Student: The target is a cold-shock protein from an unclassified Streptomyces.

Target sequence: MAKQTGTVTSFDDKGSGYITPDDGGAQVFVHFSAVTATGFKTLEAGDRVSYDLHTGSKGPSAANVVKI

Starting minibinder: SVRMGLRELIRKVEKDLRENGVISEDEVQYALFLATRLIRRVPKSSDIERLIEKRDKISENYKGDPEEALRALKEVEKMAN

The two are predicted to dock like this:
Amino acid sequence: MAKQTGTVTSFDDKGSGYITPDDGGAQVFVHFSAVTATGFKTLEAGDRVSYDLHTGSKGPSAANVVKI
Amino acid sequence: SVRMGLRELIRKVEKDLRENGVISEDEVQYALFLATRLIRRVPKSSDIERLIEKRDKISENYKGDPEEALRALKEVEKMAN
């Protein structure tokens, strides 16, 4: 199963932000709790990530986010 | 700001401890997120080491000694700008 990839374009102090997909699709919402890490969960603008795309009631969101 | 996020979180944690006796997983994860974000922003100093120590105390104690985790969280807030 292929994961999607993209770049974090914004990430705020409330722990939410957006990923711009590499394939040019709509921005994908990300919350820091979706990050899979051996250490502490954090993201910053500019981070390259792979993720699973989920479609919820509030639109597309990222799960299983891994920094690459 | 990180300090405002920490202040609001502390109020929520104090309420949850008073009413339910626990700190929730969501509250802990947000506390650890804010502490980590703060660690990346402070200059090299003994403050970085102290912030890491307090972040570890939050993650280690919130289930077994939630008052100790709250004290550590308050120390993190005091070190924020």

Tutor: Every structure and effect here is a computed prediction, with nothing measured in a lab.

Student: What does V28G+S59N do in the first round?

Tutor: It is expected to enhance affinity, and the result becomes the incumbent, the design that further edits build on. In binder helix 3, Ser59 has no steady target contact, whereas Asn59 rests against target Phe40. Position 28 in helix 2 has no lasting contact either way. The new packing plausibly helps, though the edits are not tested apart.

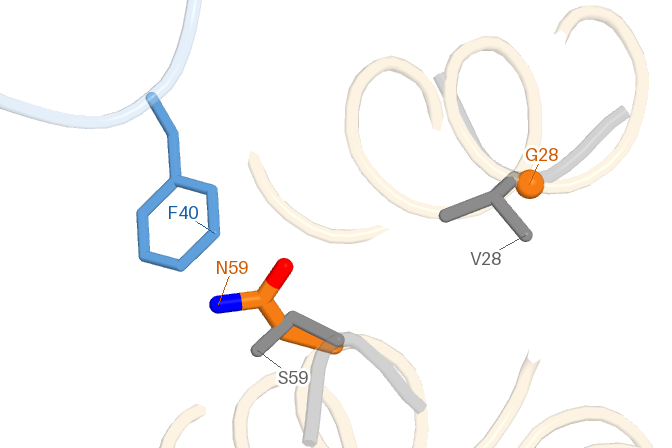
S59N and V28G are shown with target Phe40, with old side chains gray, new ones orange and target residues blue. Each close-up shows one of several predicted models, with close polar atoms joined by dashes; some don't hold up in repeat predictions, and the text doesn't count them.

Student: What about V2I?

Tutor: Predicted affinity is enhanced, making this the incumbent. Valine and isoleucine at this helix 1 position both form a backbone hydrogen bond to target Asp13. Elsewhere, binder Arg40 leaves target Thr42, and binder Arg41 loses its salt bridge to Asp13. These changes don't explain the gain.

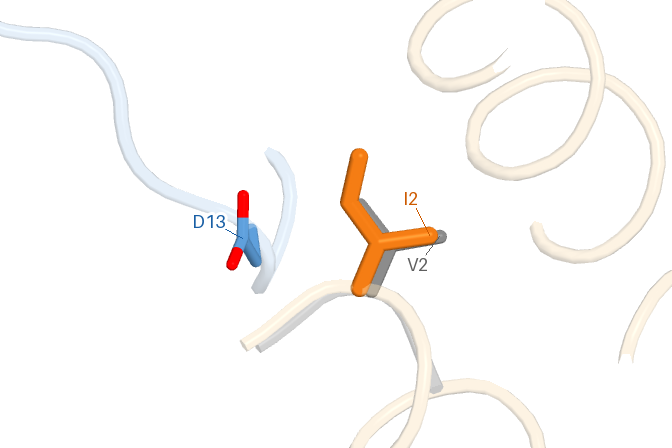
V2I is shown with target Asp13.

Student: How does Y30R+R55L+D56M+E77K fare?

Tutor: It is expected to reduce affinity sharply, so the incumbent stays. Binder Tyr30 in helix 2 normally hydrogen-bonds to the target's Asp13 backbone and lies against its Lys14 and Phe32. In helix 3, Arg55 leans on target Phe40 and Asp56 grazes it, while Glu77 in helix 4 has no steady partner. The variant cannot be placed reliably, so blaming the lost Tyr30 or Arg55 contacts is only an inference.

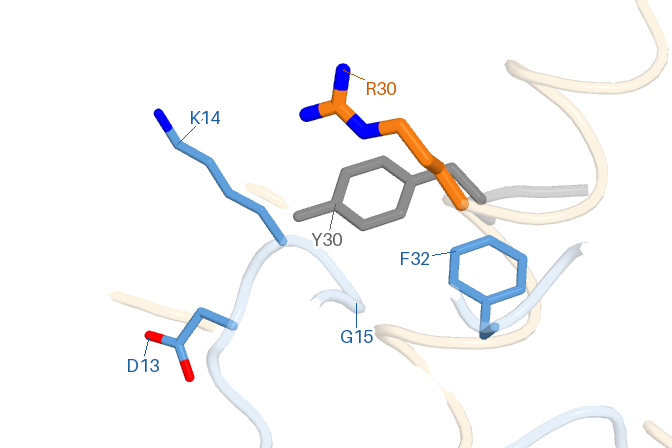
Y30R is shown with target Asp13, Lys14, Gly15 and Phe32.

Student: And Y30S+L32F+L34F+N59E?

Tutor: Expected affinity is greatly reduced, and the edits are dropped. In the incumbent, Leu32 and Asn59 both touch target Phe40, and Leu34 brushes target Asp13. Serine cannot supply Tyr30's ring, and extra bulk or charge may fit poorly around Phe40. With no dependable bound structure, no single edit can be blamed.

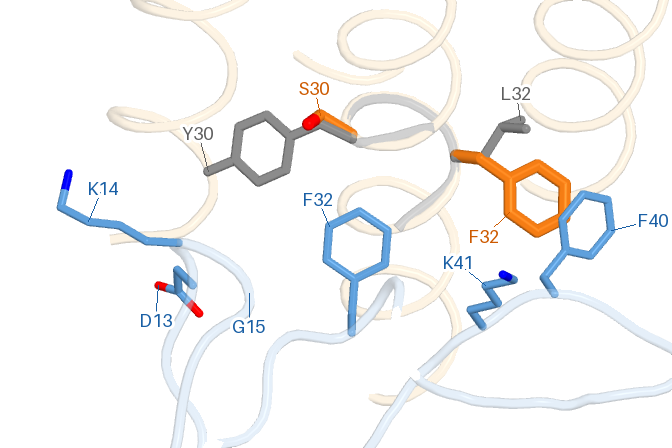
Y30S and L32F are overlaid on the earlier pose, with target Asp13, Lys14, Phe32 and Phe40.

Student: What happens with G5Q?

Tutor: This is expected to reduce affinity, and the incumbent holds. Gly5 in helix 1 has no steady contact, while Gln5 reaches target Asp13. Binder Arg37 gains a hydrogen bond to the target's Leu43 backbone, and binder Arg41 a salt bridge to Asp13. Binder Arg40 picks up target Thr42 but loses its salt bridge to target Glu44. That loss may outweigh the additions, so more contacts need not mean a better design.

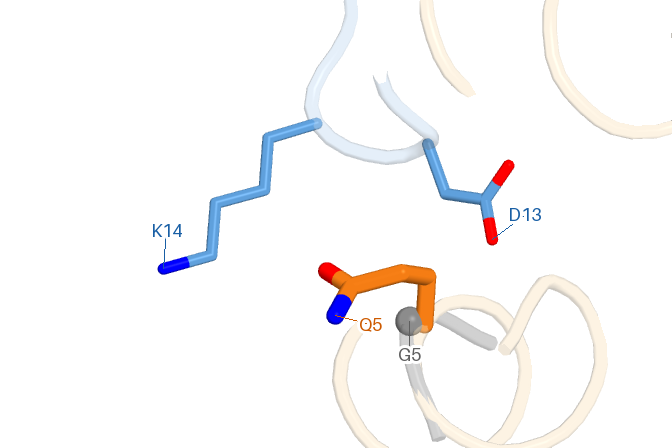
G5Q is shown with target Asp13 and Lys14.

Student: What comes of S1N+F33E+R37L+D56W?

Tutor: A large reduction in affinity is predicted, so it is set aside. The incumbent's Phe33, in helix 2, nestles among target Phe11, Gly15, Phe32 and Thr42. Its Arg37 hydrogen-bonds to the Phe11 backbone and pairs with target Asp13 and Glu44. Putting a charge in the aromatic patch while removing one beside the acids probably hurts. The variant has no trustworthy placement, however, and it also changes Ser1, which bonds to Asp13, and the peripheral Asp56.

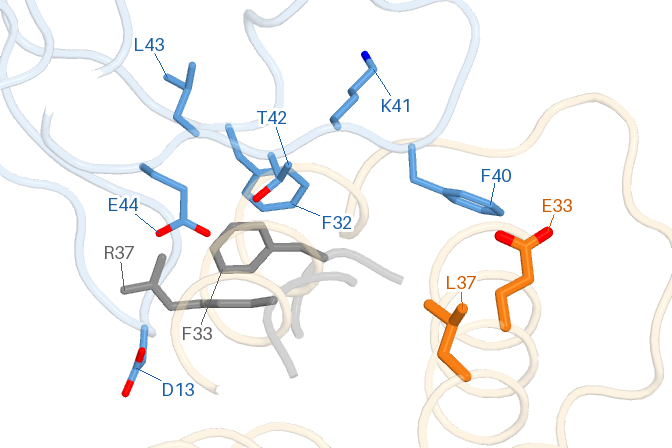
F33E and R37L are overlaid on the earlier pose, with target Asp13, Phe32, Thr42 and Glu44.

Student: How about S1D+L32A+R41M+N59G?

Tutor: It is expected to reduce affinity severely and is not kept. No convincing complex emerges, so the old contacts are the only guide. Alanine and glycine remove much of what Leu32 and Asn59 offer target Phe40. Methionine cannot maintain Arg41's salt bridge to target Glu44, and Asp1 puts an acid where Ser1 makes a backbone hydrogen bond to the target's acidic Asp13. Any of these could contribute.

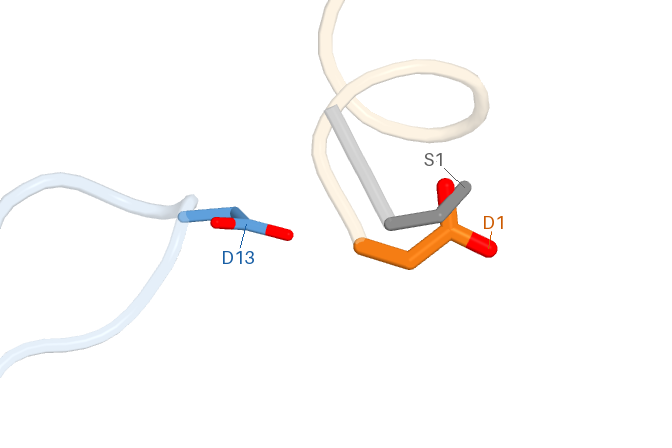
S1D is overlaid on the earlier pose, with target Asp13.

Student: What does L34I do?

Tutor: Modelled affinity is strongly reduced, so Leu34 stays. That leucine only skims target Asp13, yet the variant has no reliable binding arrangement. The contacts don't account for this. Isoleucine branches close to the backbone, which might disturb helix 2 or its fit within the binder.

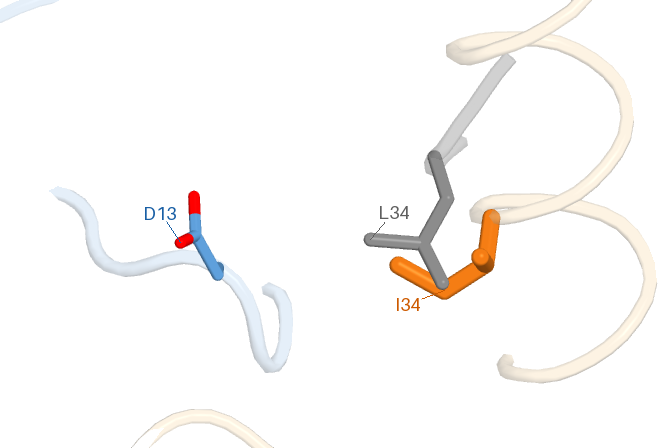
L34I is shown with target Asp13.

Student: And R55E?

Tutor: It is expected to reduce affinity greatly, and the incumbent stands. Arg55 lies against target Phe40, whereas the Glu55 variant cannot be positioned with confidence. Arginine's long chain and flat, positive tip suit an aromatic ring, and a shorter, negative glutamate is probably a poor substitute.

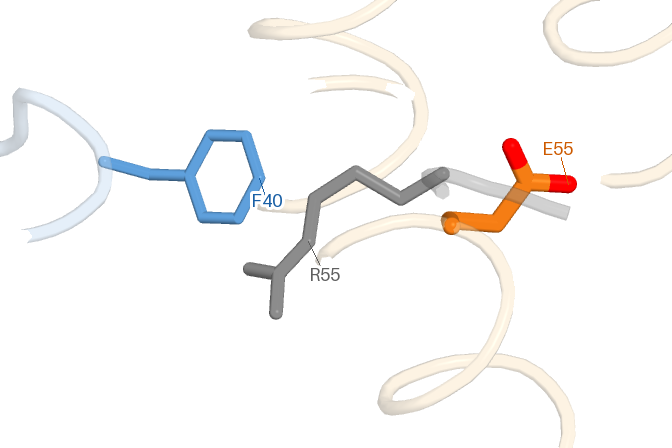
R55E is overlaid on the earlier pose, with target Phe40.

Student: Where does I2V+A35I+T36S+D56R lead?

Tutor: To much reduced predicted affinity, so none of it carries forward. Thr36 in helix 2 touches target Phe40 and Thr42, but serine, lacking its methyl group, keeps only Thr42. Arg56 loses Asp56's faint touch on Phe40, and position 35 has no steady contact either way. Val2 retains the backbone bond to target Asp13, and binder Arg41 gains a salt bridge there. Thinner packing around Phe40 may matter, but I2V also undoes an earlier gain.

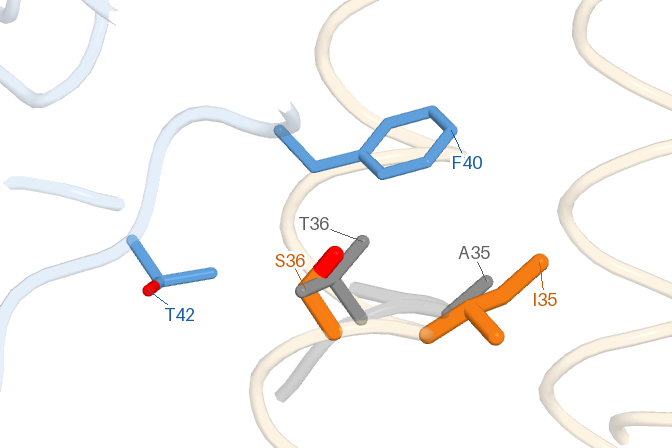
T36S and A35I are shown with target Phe40 and Thr42.

Student: What about G5Q+E8K+S45R+D56N?

Tutor: This set is expected to enhance affinity, and all four edits enter the incumbent. Gln5 again meets target Asp13. Lys8 gives up Glu8's glancing contact with target Lys14, position 45 has no steady partner before or after, and Asn56 grazes target Phe40 as Asp56 does. Binder Arg37 loses its salt bridge to target Glu44.

Since G5Q alone is unfavorable, the gain seems to depend on its companions. They all make the binder more positive, which may suit the site's acidic residues, but none is tested alone.

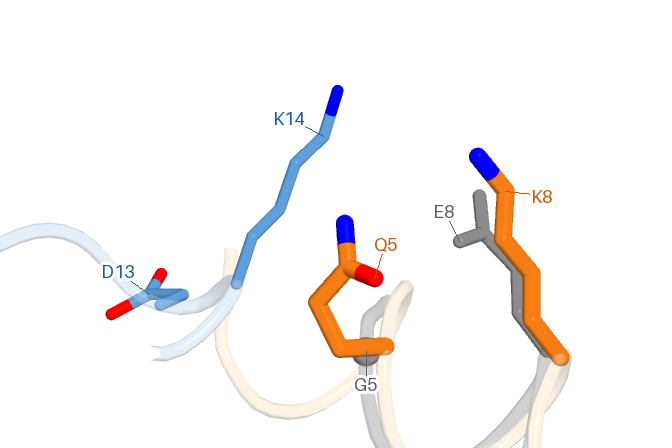
G5Q and E8K are shown with target Asp13 and Lys14.

Student: How does R55I turn out?

Tutor: Affinity is predicted to be heavily reduced, so Arg55 remains. Replacing this partner of target Phe40 again leaves no credible bound structure. Since both isoleucine and glutamate fare badly, negative charge cannot be the whole story. Arginine's reach or its positive tip seems to count.

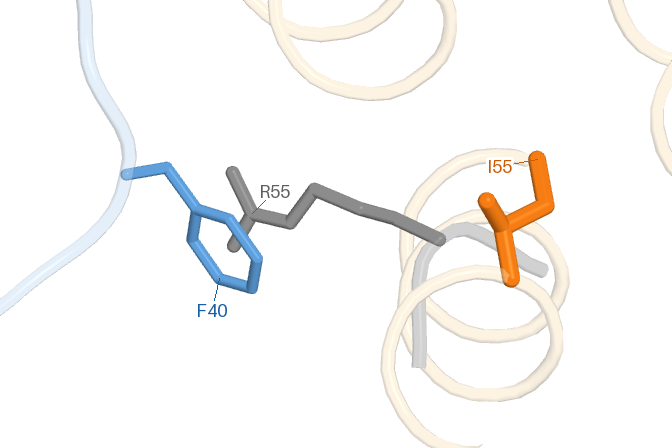
R55I is overlaid on the earlier pose, with target Phe40.

Student: And the round with N59Y?

Tutor: It is expected to reduce affinity steeply and is discarded. Tyr59 still contacts target Phe40, as Asn59 does, but binder Thr36 loses its hold on that ring. The larger side chain may keep its own contact at a neighbor's expense.

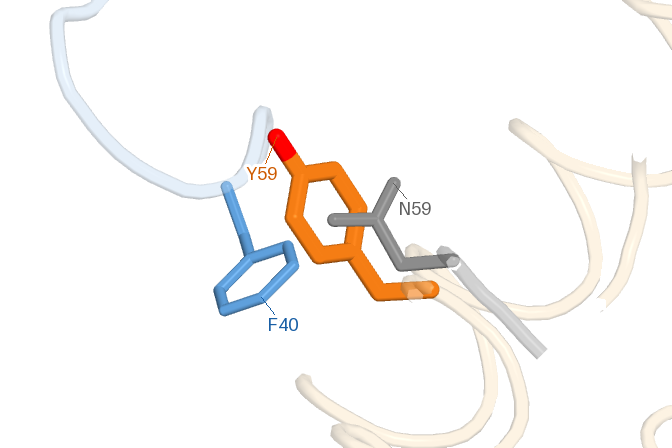
N59Y is shown with target Phe40.

Student: What follows from R37M?

Tutor: A major reduction in expected affinity, leaving the incumbent in place. Arg37 hydrogen-bonds to the target's Phe11 backbone, lies along its Asp12 and Asp13, and forms a salt bridge with Asp13. Met37 merely touches target Thr42. Binder Arg40 gains a hydrogen bond to Thr42, and binder Arg41 switches from target Glu44 to Asp13, apparently without compensating. This single edit suggests that the position needs arginine's charged, hydrogen-bonding end.

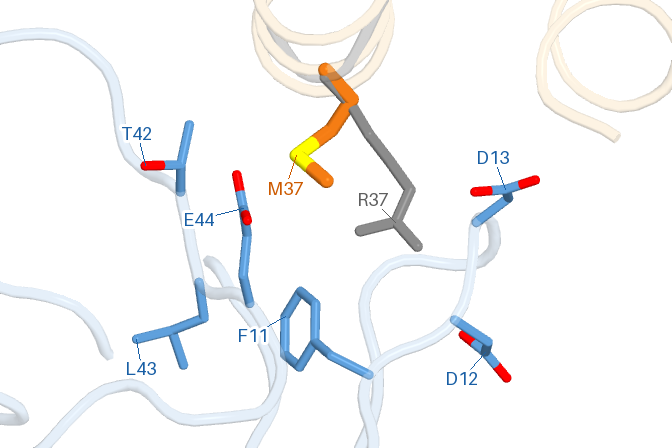
R37M is shown with target Phe11, Asp12, Asp13, Thr42 and Glu44.

Student: How does Q5L+G21K+R40E+N59G do?

Tutor: It is expected to reduce affinity by a wide margin and is not adopted. Arg40 in helix 2 forms a salt bridge with target Glu44, whereas Glu40 brings like charges together. Gly59 loses target Phe40, and binder Ser1 and Ile2 lose their backbone bonds to target Asp13. Leu5 keeps Asp13 and adds target Lys14, binder Phe33 and Arg41 gain contacts with Asp13, and loop position 21 stays unengaged. Repulsion is a plausible cause, but cannot be separated from the other losses.

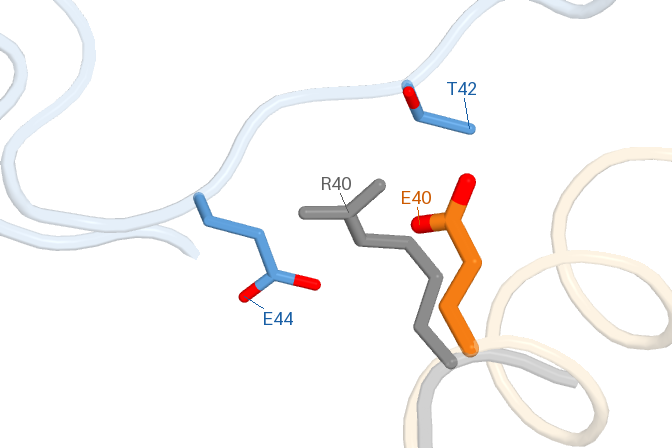
R40E is shown with target Thr42 and Glu44.

Student: What about L32I+T36E+R37Q+N56G?

Tutor: Computed affinity is drastically reduced, and the incumbent is unchanged. Leu32, Thr36 and, marginally, Asn56 all border target Phe40, so these edits alter shape and charge around one ring. Glutamine also cannot reproduce Arg37's salt bridge to target Asp13. Both explanations are tentative, because the variant's position on the target is uncertain.

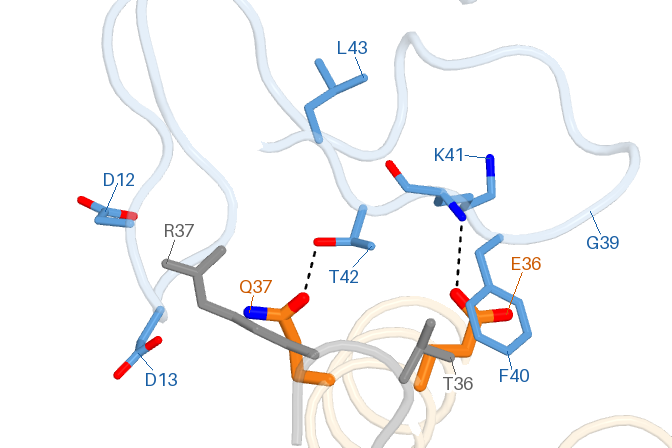
R37Q and T36E are shown with target Asp12, Asp13, Phe40 and Thr42.

Student: And I2V+F33Q+R40N+R55N?

Tutor: This is expected to reduce affinity sharply, so it is left behind. Neutral amides replace Phe33 beside target Phe11 and Phe32, Arg40 beside target Glu44, and Arg55 beside target Phe40, while position 2 reverts to valine. No reliable complex is predicted, possibly because several anchors go at once.

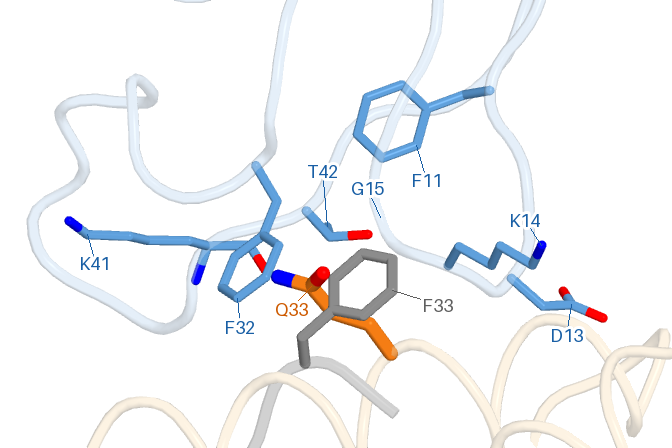
F33Q is overlaid on the earlier pose, with target Phe11, Gly15, Phe32 and Thr42.

Student: What does N59D do?

Tutor: Predicted affinity is greatly reduced, and Asn59 is retained. Asp59 loses steady contact with target Phe40, while binder Phe33 gains one with target Asp13. Aspartate is about the size of asparagine, so its negative charge or the missing amide is the likelier cause.

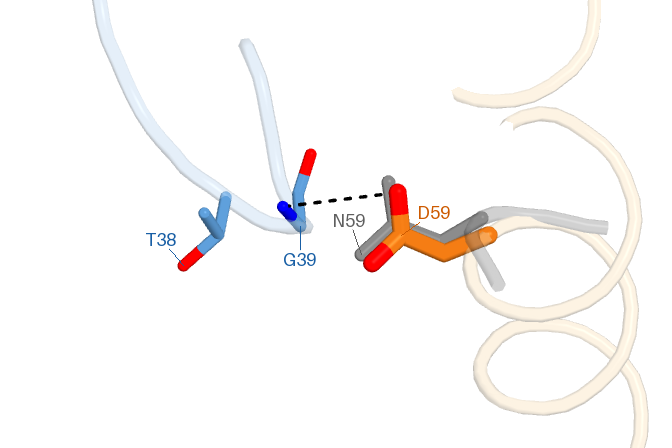
N59D is shown with target Thr38 and Gly39, with the old binder overlaid on the new pose.

Student: Which design is best overall?

Tutor: The incumbent from round eleven, carrying V2I+G5Q+E8K+V28G+S45R+D56N+S59N. Together these edits are expected to enhance affinity greatly over the start, and the interface is predicted with confidence.

Final sequence: SIRMQLRKLIRKVEKDLRENGVISEDEGQYALFLATRLIRRVPKRSDIERLIEKRNKINENYKGDPEEALRALKEVEKMAN

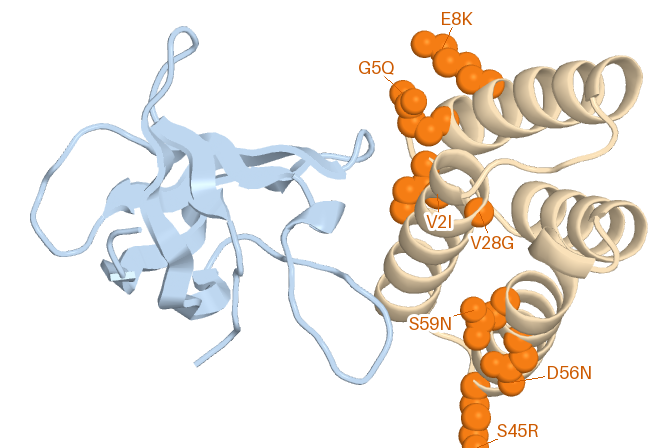
The final complex shows the target in pale blue and the binder in pale orange, with side chains that differ from the start as orange spheres.

Student: What does this target want from a binder?

Tutor: The predictions favor a helix 2 that covers the target's aromatic rings and offers arginines to its acids. Binder Gln29, Tyr30 and Phe33 cover target Phe32, with Phe33 also reaching target Phe11. Aromatics at 30 and 33 look preferable, though they are only replaced alongside other edits.

Along the acidic stretch, binder Arg37 has the clearest support, engaging the target's Phe11 backbone and Asp13. Binder Arg40 and Arg41 pair with target Glu44, while Ser1, Ile2 and Gln5 gather at Asp13, with isoleucine favored over valine at 2.

Around target Phe40, the predictions favor a close fit from binder Leu32, Thr36, a long, positive Arg55 and a compact, neutral Asn59. They disfavor acids at 55 or 59, isoleucine at 34 or 55, a bulky tyrosine at 59 and an uncharged methionine at 37. Less directly, they also argue against acids at 33, 36 and 40.